# Designing an antibody against a bacterial acylphosphatase

A leucine in a loop of the target, a bacterial acylphosphatase, was the landmark of this site: both chains of the starting antibody Fv gathered around it. Every structure and binding outcome described here came from computational prediction, not from measurement.

Target sequence: MKAIRLTISGRVQNVGYRRWFENQANKLGVKGYVKNLDTGDVEALVIGEETTLNILIEHGYIGPLRAEVQNIQQKEIVQFIEYTDFKMLR

Starting antibody: VH: QVELVQSGAEVKKPGESLKISCKGSGYNTKYMVIGWVRQAPGKGLEWMGEIRFKDLKIEYSPSFQGQVTISADKSISTAYLQWSSLKASDTAMYYCARVKPLINIPQYWGQGTLVTVSS VL: DIALTQPASVSGSPGQSITISCTGTSSDSVSINDVSWYQQHPGKAPKLMIYEASERYSGVSNRFSGSKSGNTASLTISGLQAEDEADYYCSSYDSILKITVFGGGTKLTVL

Co-folded model of the target and the binder:
Amino acid sequence: MKAIRLTISGRVQNVGYRRWFENQANKLGVKGYVKNLDTGDVEALVIGEETTLNILIEHGYIGPLRAEVQNIQQKEIVQFIEYTDFKMLR
Amino acid sequence: QVELVQSGAEVKKPGESLKISCKGSGYNTKYMVIGWVRQAPGKGLEWMGEIRFKDLKIEYSPSFQGQVTISADKSISTAYLQWSSLKASDTAMYYCARVKPLINIPQYWGQGTLVTVSS
Amino acid sequence: DIALTQPASVSGSPGQSITISCTGTSSDSVSINDVSWYQQHPGKAPKLMIYEASERYSGVSNRFSGSKSGNTASLTISGLQAEDEADYYCSSYDSILKITVFGGGTKLTVL
């Protein structure tokens, strides 16, 4: 089990990206959250097996048809808080 | 901004080799998928095949398997379409298209490269 | 053999509505739910108009709409204008061959 914080840049807000990402995470059984940042970026916390997280990150570079992802910064997180699902946040 | 820029028009003779190019720019070119489409004069669109830049995997349409070579150079975000020996029947407009992965929709198109093969 | 069948031509007068059909053939690998529609003017690259059977692409006039019923997708153009005269292609993905497939194309003439 691994936890990674993603900072996702590009045309990623107001294009359905968070909902799309939530659907991808749920299909893969990944836990955590996705939210918009005031910077125009999207932040996601993704918790799961490393190979599964790599697949989700690859899907994260794609996004829905109207999104154009420029970059995804990754930071591994040491944490004690468990998530039971994956949620889109405010 | 996503953009696809193709190499210029070609006039060739039967039996000559040719390699045409499609350079992608804009977001996330490392993961792009580039397809090639043939359109003979006055005819419809024919999908030739595609290359996935992530791992350079190629999928050819059956009627083009063995007839052309699709390739890419990831370092310059460029896909190629290549013939070892051109035929007059290769005369056509050739488009490249950037395909949205997972949903497999050609979304962005190059301007086209006209290839004319005649003696 | 073409997995997506279109009429060769359709025509209409300015202001009319016209519909172009795209019918899936015997291949179970091609889904009508995933059909895209492209407009192509002479000498120009195709332009994506509709995707996922009914979703309008960015910047496309609301005079263009897509629908599906049974094994047939339809592109409808309302308020027909001279600049709508073009070739129209439906397209889908063949999940067995892992390639894009185009219909044969429909020439729209505005009379």
């Amino acid at each position: 089990m691994k936890a990674i914080r993603l900072t996702i840049s590009g045309r990623v807000q107001n294009v359905g990206y968070r909902r799309w990402f939530e659907n991808q995470a749920n299909k893969l059984g990944v836990k955590g959250y996705v939210k918009n940042l005031d910077t125009g970026d999207v932040e996601a916390l993704v918790i799961g097996e490393e190979t599964t997280l790599n697949i989700l990150i690859e899907h994260g570079y794609i996004g829905p048809l109207r999104a154009e992802v420029q970059n995804i910064q990754q930071k591994e997180i040491v944490q004690f808080i468990e998530y039971t699902d994956f949620k889109m946040l405010r | 901004q996503v953009e696809l820029v193709q190499s210029g028009a070609e006039v060739k003779k039967p039996g000559e080799s040719l390699k045409i190019s499609c350079k992608g720019s804009g977001y996330n070119t490392k993961y792009m998928v580039i397809g090639w489409v043939r359109q003979a004069p006055g005819k419809g669109l024919e999908w030739m095949g595609e290359i996935r830049f992530k791992d350079l995997k190629i999928e050819y349409s059956p009627s083009f398997q063995g007839q052309v070579t699709i390739s890419a150079d990831k370092s310059i975000s460029t896909a190629y379409l290549q013939w070892s020996s051109l035929k007059a029947s290769d005369t056509a407009m050739y488009y490249c298209a950037r395909v949205k992965p997972l949903i497999n929709i050609p979304q962005y198109w190059g301007q086209g490269t006209l290839v004319t093969v005649s003696s | 053999d073409i997995a997506l069948t279109q009429p060769a031509s359709v025509s209409g007068s300015p202001g009319q509505s016209i519909t172009i059909s795209c019918t899936g053939t015997s291949s179970d690998s091609v889904s009508i739910n995933d059909v895209s529609w492209y407009q192509q003017h002479p000498g120009k690259a195709p332009k994506l108009m509709i995707y996922e059977a009914s979703e309008r692409y960015s910047g496309v006039s609301n005079r263009f709409s897509g629908s599906k019923s049974g094994n047939t997708a339809s592109l409808t153009i309302s308020g027909l204008q001279a600049e709508d005269e073009a070739d129209y292609y439906c397209s889908s993905y063949d999940s067995i061959l892992k390639i894009t497939v185009f219909g044969g194309g429909t020439k729209l003439t505005v009379l």

Residues are numbered sequentially along each chain, not by an antibody scheme. The landmark, target Leu65, lay among heavy-chain Lys100, Ile103 and Gln107 and light-chain Tyr51 and Tyr57. CDR-H3 also covered target Ile62, while CDR-H1 met target Tyr61 and the stretch from Glu68 to Gln70. Each candidate was built on the best design so far, the incumbent, and compared with it.

## Heavy-chain Y27N, Y31E and Q107F

Heavy-chain Y27N, Y31E and Q107F greatly weakened predicted binding. In CDR-H1, Tyr27 had rested along target Glu68, Val69 and Gln70, and Tyr31 against target Tyr61. In CDR-H3, Gln107 had hydrogen-bonded to the backbone of target Leu65.

The candidate could not be placed reliably on the target. Losing aromatic surface and the glutamine's amide were plausible costs, but they could not be separated.

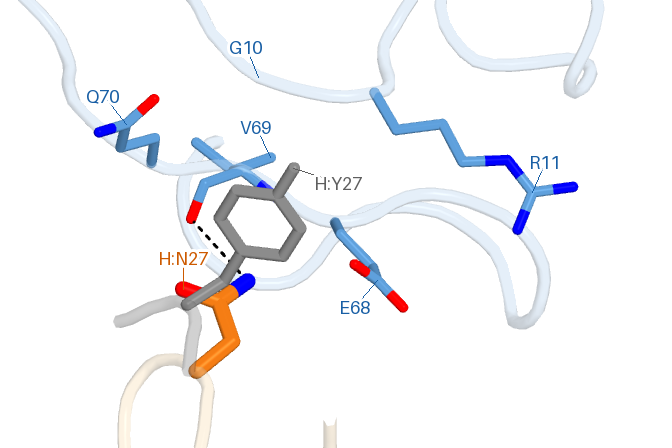
Heavy-chain Y27N is shown near target Glu68, Val69 and Gln70, with the old side chain gray, the new one orange and target residues blue. Only one of the repeated predictions is pictured each time, with dashes for its possible hydrogen bonds; the text counts only contacts that most of the models share.

## Heavy-chain R98M and light-chain Y51M

For heavy-chain R98M with light-chain Y51M, the predicted call was sharply reduced binding. Arg98 in CDR-H3 had grazed target Glu68, and framework Tyr51 had leaned on target Leu65. No dependable complex emerged. The methionines removed a positive charge near an acid and a ring beside the leucine, and either loss may have mattered.

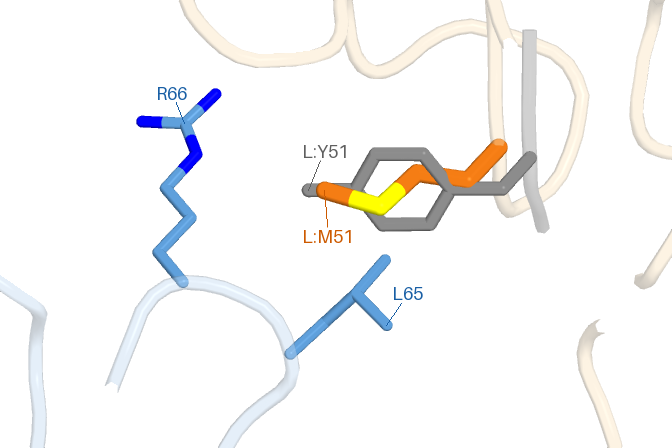
Light-chain Y51M is shown with target Leu65 and Arg66.

## Heavy-chain Y31W, F53L and V99T

With heavy-chain Y31W, F53L and V99T, binding was expected to increase relative to the incumbent. Where heavy-chain Tyr31 had met target Tyr61, the larger tryptophan also reached Glu58 on the same helix. Positions 53 in CDR-H2 and 99 in CDR-H3 had no lasting target contact before or after.

Heavy-chain Arg98 gained a salt bridge to target Glu68, and heavy-chain Lys100 a hydrogen bond to the target Leu65 backbone. Broader packing or a resettled CDR-H3 could have explained the gain. All three substitutions were carried forward.

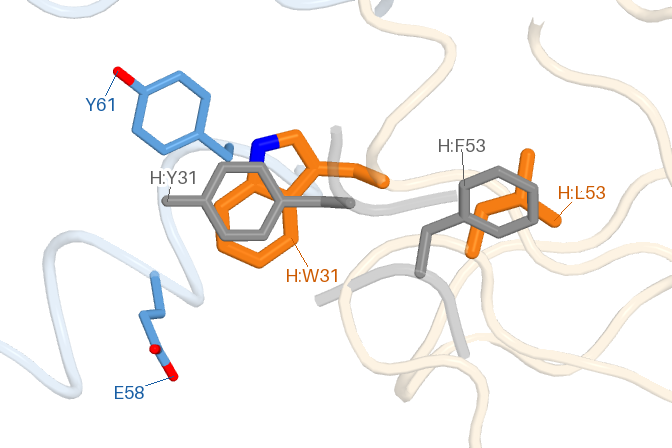
Heavy-chain Y31W and F53L are shown with target Glu58 and Tyr61.

## Heavy-chain P101V and Y108W

Compared with the incumbent, the candidate carrying heavy-chain P101V and Y108W showed essentially no change in predicted affinity. In CDR-H3, valine covered target Ile62 as proline had, while tryptophan only brushed target Glu68, to which tyrosine had hydrogen-bonded.

Heavy-chain Asn28 and Lys100 lost hydrogen bonds to the target backbone at Tyr61 and Leu65. New packing, of heavy-chain Tyr27 against target Arg11 and heavy-chain Ile103 against target Ile62, perhaps compensated. The incumbent stayed.

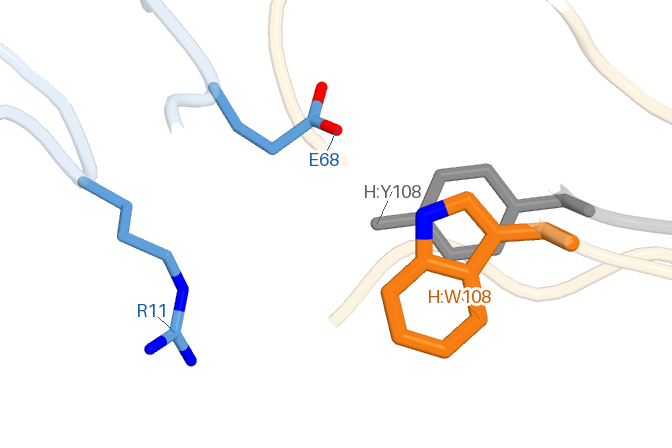
Heavy-chain Y108W is shown with target Arg11 and Glu68.

## Heavy-chain Y27T, L102N and Y108F

Computed against the incumbent, heavy-chain Y27T, L102N and Y108F were strongly negative for binding. Heavy-chain Tyr27 had lain against target Glu68 and Gln70, and heavy-chain Leu102 against target His59 and Ile62. The candidate's placement was uncertain. Small polar side chains probably replaced that packing poorly, and phenylalanine lacked the hydroxyl that let heavy-chain Tyr108 bond to target Glu68.

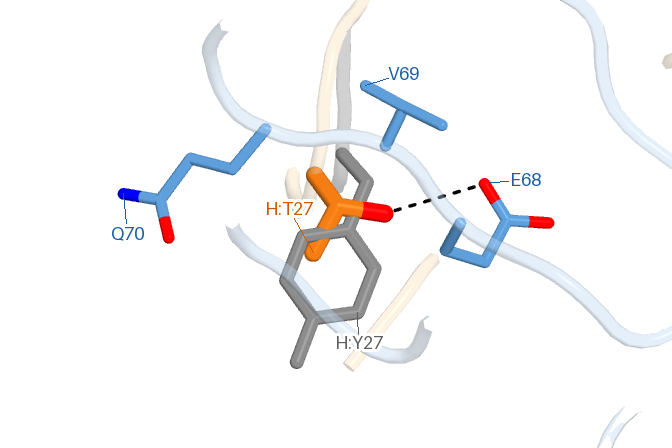
Heavy-chain Y27T is shown with target Glu68, Val69 and Gln70.

## Heavy-chain Y27R and light-chain Y57F

Relative to the incumbent, heavy-chain Y27R and light-chain Y57F made a poorer predicted binder. Arginine might seem a natural partner for target Glu68, but it only skimmed that residue, and the tyrosine's packing against Glu68 and Gln70 disappeared. Phenylalanine in CDR-L2 still met target Leu65, so the missing heavy-chain ring seemed the likelier cause.

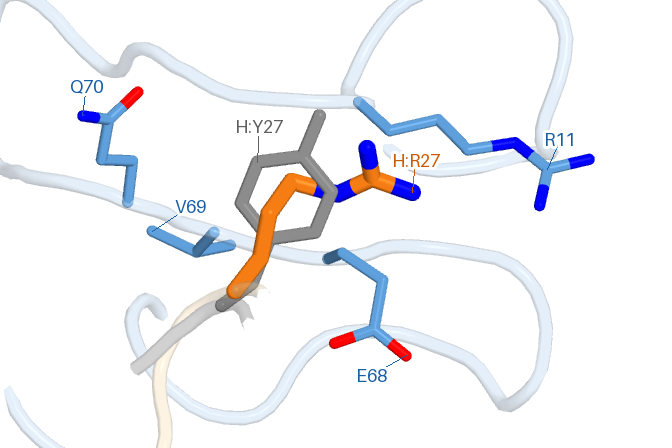
Heavy-chain Y27R is shown with target Arg11, Glu68, Val69 and Gln70.

## Heavy-chain W31Y and Q107V

Heavy-chain W31Y and Q107V weakened modelled binding. Tyrosine still covered target Glu58 and Tyr61. Valine still touched target Leu65 but, having no amide, lost the hydrogen bond to its backbone. Heavy-chain Lys100 lost its bond to that backbone too, and heavy-chain Arg98 its salt bridge to target Glu68. Packing apparently could not stand in for these polar contacts.

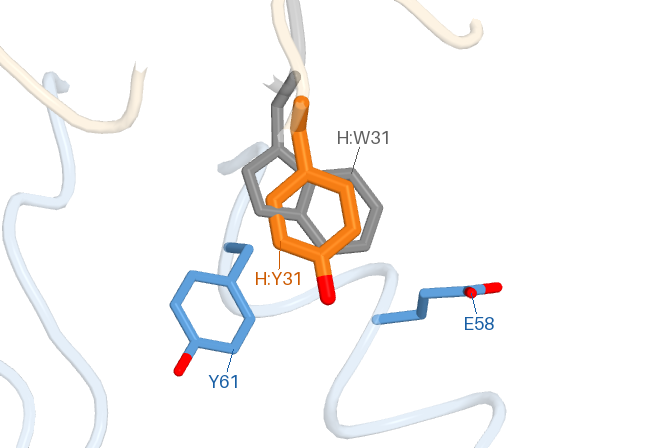
Heavy-chain W31Y is shown with target Glu58 and Tyr61.

## Heavy-chain I105V and light-chain I96S

For heavy-chain I105V with light-chain I96S, the predicted call was enhanced binding. The smaller valine in CDR-H3 kept isoleucine's contact with target Leu65, and position 96 in CDR-L3 had no regular target partner in either form.

Hydrogen bonds were actually lost, from heavy-chain Lys100 to the target Leu65 backbone and from heavy-chain Tyr108 to target Glu68, so the contacts did not explain the gain. Both substitutions entered the incumbent.

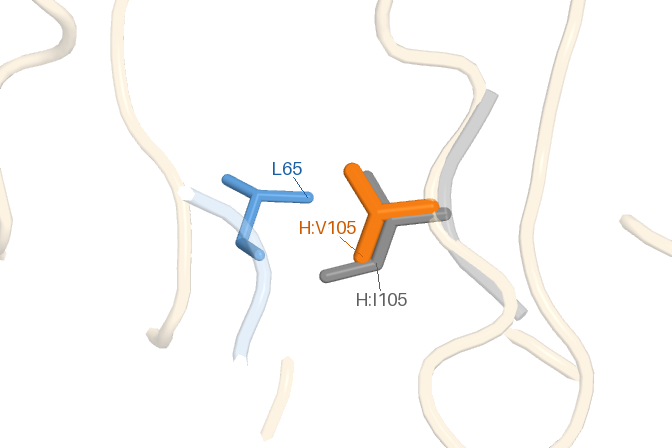
Heavy-chain I105V is shown with target Leu65.

## Heavy-chain W31Y and Q107V on the new incumbent

With heavy-chain W31Y and Q107V applied to this incumbent, binding was expected to decrease steeply. Heavy-chain Trp31 had spanned target Glu58, Tyr61 and Ile62, and heavy-chain Gln107 had both touched and hydrogen-bonded to target Leu65. This time no trustworthy arrangement was found, suggesting that the cost of the same substitutions depended on their background.

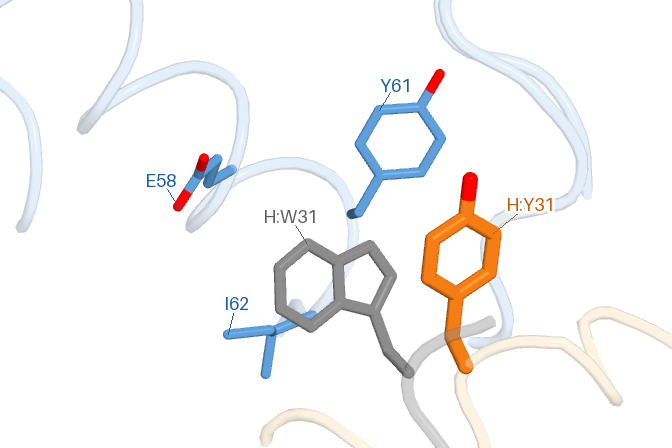
Heavy-chain W31Y, laid onto the earlier design's pose, is shown with target Glu58, Tyr61 and Ile62.

## Heavy-chain N28K and P101W

Compared with the incumbent, the candidate carrying heavy-chain N28K and P101W showed a loss of predicted affinity. Asn28 in CDR-H1 had lightly touched target Tyr61, Val69 and Gln70, whereas lysine brushed only Val69. Heavy-chain Pro101 had sat against target Ile62, which tryptophan merely grazed. Since valine had kept that contact, the position seemed to suit a compact side chain.

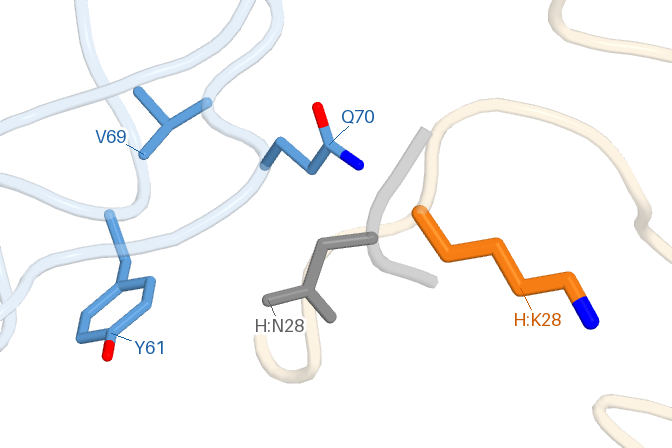
Heavy-chain N28K is shown with target Tyr61, Val69 and Gln70.

## Heavy-chain T29F and I58T

Computed against the incumbent, heavy-chain T29F and I58T were positive for binding. Neither position 29 in CDR-H1 nor position 58 in CDR-H2 consistently touched the target, before or after, so direct contacts offered no explanation. An effect on loop shape was one possibility. Both substitutions were kept.

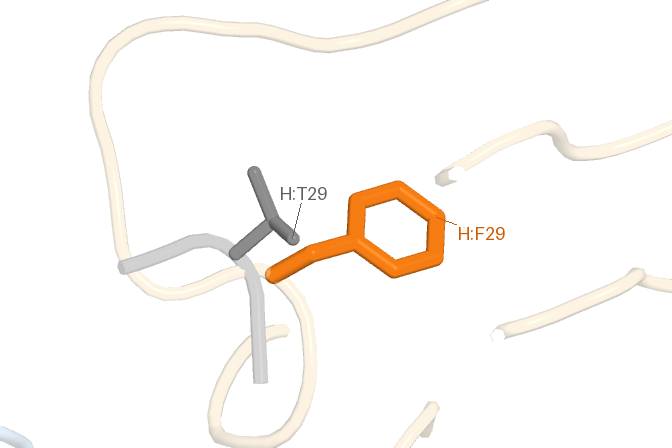
Heavy-chain T29F is shown, with no target residue close enough to be drawn.

## Heavy-chain N28D and light-chain S58L

Relative to the incumbent, heavy-chain N28D and light-chain S58L made a poorer predicted binder. Heavy-chain Asn28 had by now formed a hydrogen bond to the target Gln70 backbone. Aspartate, whose charged side chain cannot donate one, made only glancing contact with target Tyr61 and Val69.

Leucine in CDR-L2 made fuller contact with target Arg66 than serine had, but the lost hydrogen bond may have counted for more.

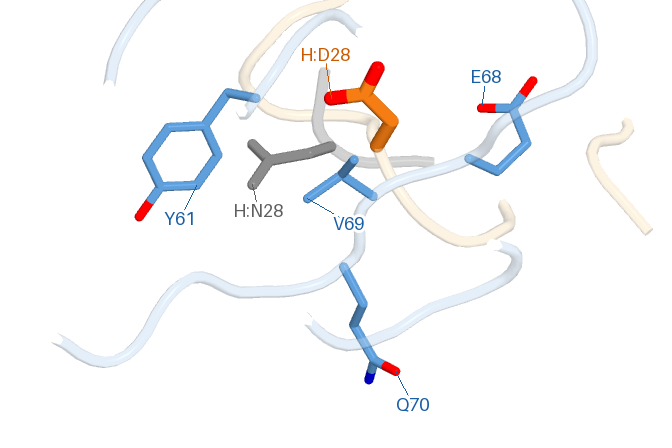
Heavy-chain N28D is shown with target Tyr61, Glu68, Val69 and Gln70.

## Heavy-chain K54H and I103T, light-chain R56E

Heavy-chain K54H and I103T with light-chain R56E weakened predicted binding. Histidine in CDR-H2, shorter than lysine and mostly uncharged, lost the salt bridge to target Glu58. Threonine in CDR-H3 scarcely reached target Leu65, which isoleucine had covered. Either loss could have contributed.

Light-chain position 56 kept its hydrogen bond to target Arg66, a bond made through the antibody's backbone and so available to either residue.

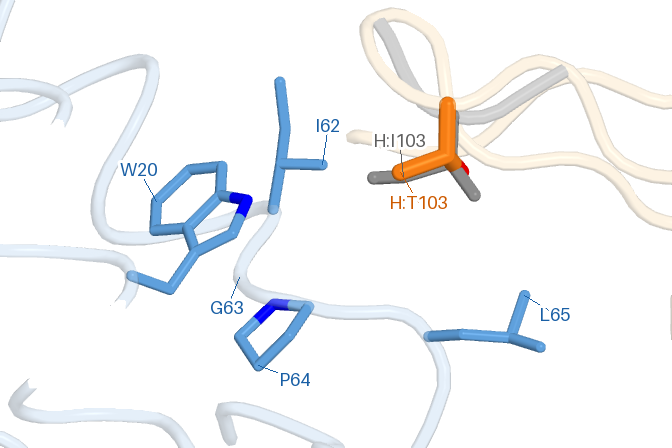
Heavy-chain I103T is shown with target Trp20, Ile62 and Leu65.

## Heavy-chain N28Y and R98K

For heavy-chain N28Y with R98K, the predicted call was greatly reduced binding. Tyrosine gave up asparagine's hydrogen bond to the target Gln70 backbone and only skimmed Val69 and Gln70. Lysine preserved the salt bridge to target Glu68, but nearby heavy-chain Lys100 lost its packing against target Leu65. Conserving the charge pair was apparently not enough to preserve the surrounding interface.

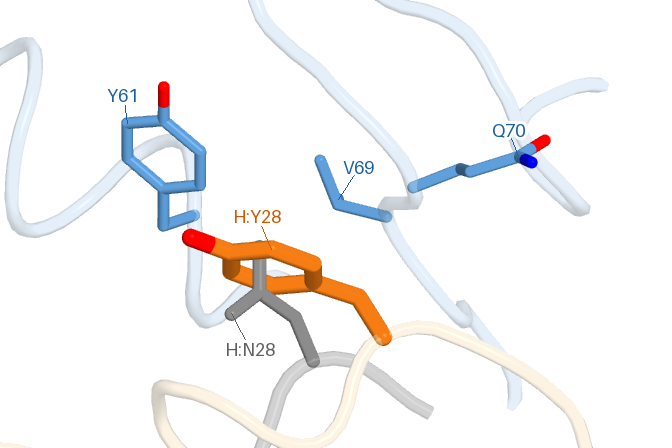
Heavy-chain N28Y is shown with target Tyr61, Val69 and Gln70.

## Heavy-chain I103P and Y108T

With heavy-chain I103P and Y108T, binding was expected to fall far below the incumbent's. In CDR-H3, Ile103 had pressed against target Leu65, and Tyr108 had brushed target Arg11 and Glu68. Neither replacement held a stable contact.

Heavy-chain Tyr27 gained packing against target Val69, but heavy-chain Lys100 lost its packing against target Ile62. Proline may have distorted the loop as well as removing a hydrophobic contact.

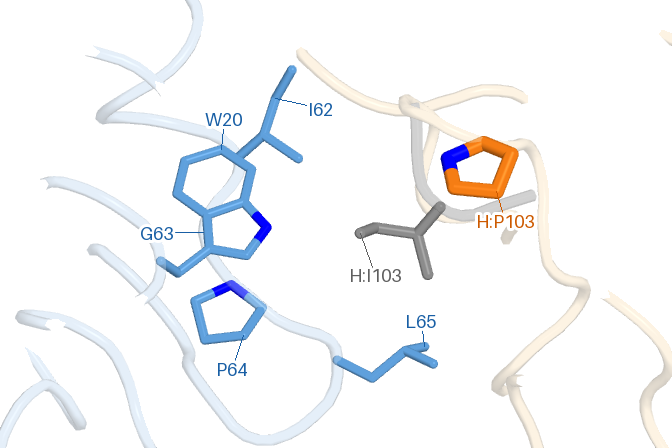
Heavy-chain I103P is shown with target Trp20, Ile62 and Leu65.

## Heavy-chain W31Y, P101V and Q107V

Compared with the incumbent, the candidate carrying heavy-chain W31Y, P101V and Q107V showed a large loss of predicted affinity. The tryptophan had covered target Glu58 and Tyr61, the proline target Ile62, and the glutamine target Leu65. The new contacts could not be established. P101V had been tolerated in different company, so suspicion fell on the other two substitutions.

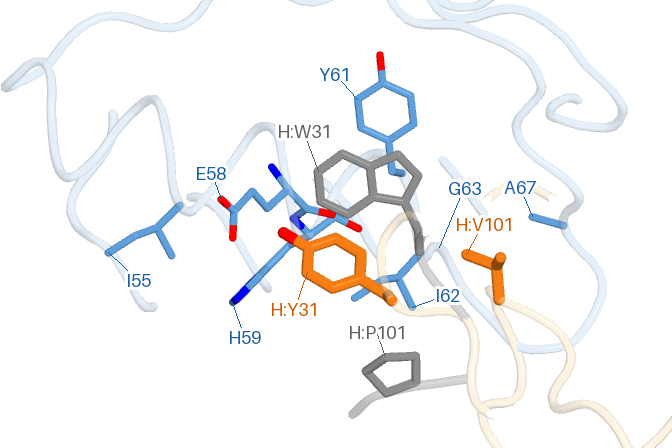
Heavy-chain W31Y and P101V, laid onto the earlier design's pose, are shown with target Glu58, Tyr61 and Ile62.

## Heavy-chain W31Y and light-chain E55K

Computed against the incumbent, heavy-chain W31Y with light-chain E55K was about flat for binding. Tyrosine kept the packing against target Tyr61 but not Glu58, and position 55 in CDR-L2 had no persistent target contact either way. The incumbent stayed.

This result suggested that heavy-chain Q107V had been the costlier partner of W31Y earlier, although neither was tested alone.

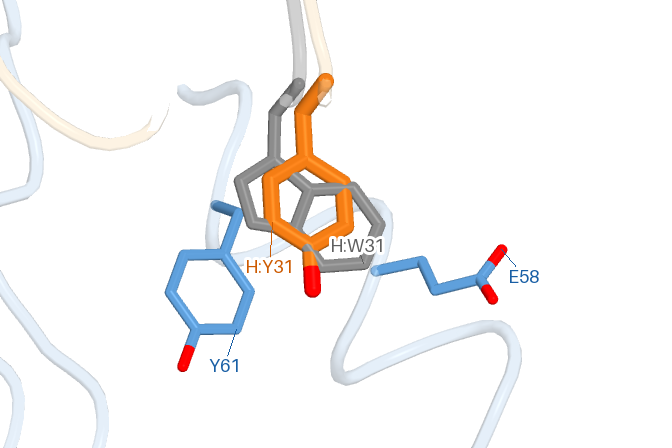
Heavy-chain W31Y is shown with target Glu58 and Tyr61.

## The final design

The best design carried heavy-chain T29F, Y31W, F53L, I58T, V99T and I105V with light-chain I96S. It was predicted to bind far better than the start, and its interface was modelled with confidence.

Final antibody: VH: QVELVQSGAEVKKPGESLKISCKGSGYNFKWMVIGWVRQAPGKGLEWMGEIRLKDLKTEYSPSFQGQVTISADKSISTAYLQWSSLKASDTAMYYCARTKPLINVPQYWGQGTLVTVSS VL: DIALTQPASVSGSPGQSITISCTGTSSDSVSINDVSWYQQHPGKAPKLMIYEASERYSGVSNRFSGSKSGNTASLTISGLQAEDEADYYCSSYDSSLKITVFGGGTKLTVL

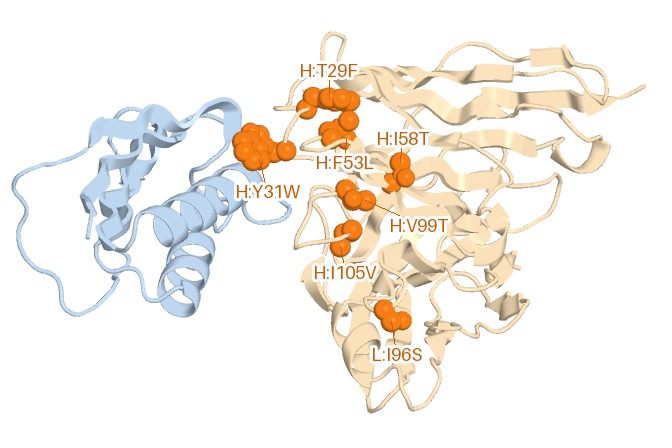
The whole final complex is shown with the target pale blue, the antibody pale orange and the side chains that differ from the start as orange spheres.

## What this target wanted from a binder

The predictions favored a hydrophobic surround for target Leu65, built from aliphatic heavy-chain Ile103 and Val105 and aromatic light-chain Tyr51 and Tyr57. Target Ile62 suited a compact proline or valine at heavy-chain position 101, beside heavy-chain Leu102, which also reached target Trp20 and His59.

They also favored hydrogen-bond donors facing the target backbone: heavy-chain Lys100 for target Ile62, Pro64 and Ala67, heavy-chain Gln107 for target Leu65, and heavy-chain Asn28 for target Gln70. Positive heavy-chain Lys54 and Arg98 paired with target Glu58 and Glu68, while light-chain Tyr51 and the light-chain Arg56 backbone hydrogen-bonded to target Arg66. Either tryptophan or tyrosine at heavy-chain position 31 served against target Tyr61.

Because substitutions always came in groups, the warnings remained inferences. In the heavy chain, the predictions disfavored candidates that removed the amides at 28 or 107, replaced the ring at 27, enlarged 101 to tryptophan, made 102 or 103 polar, or put proline at 103.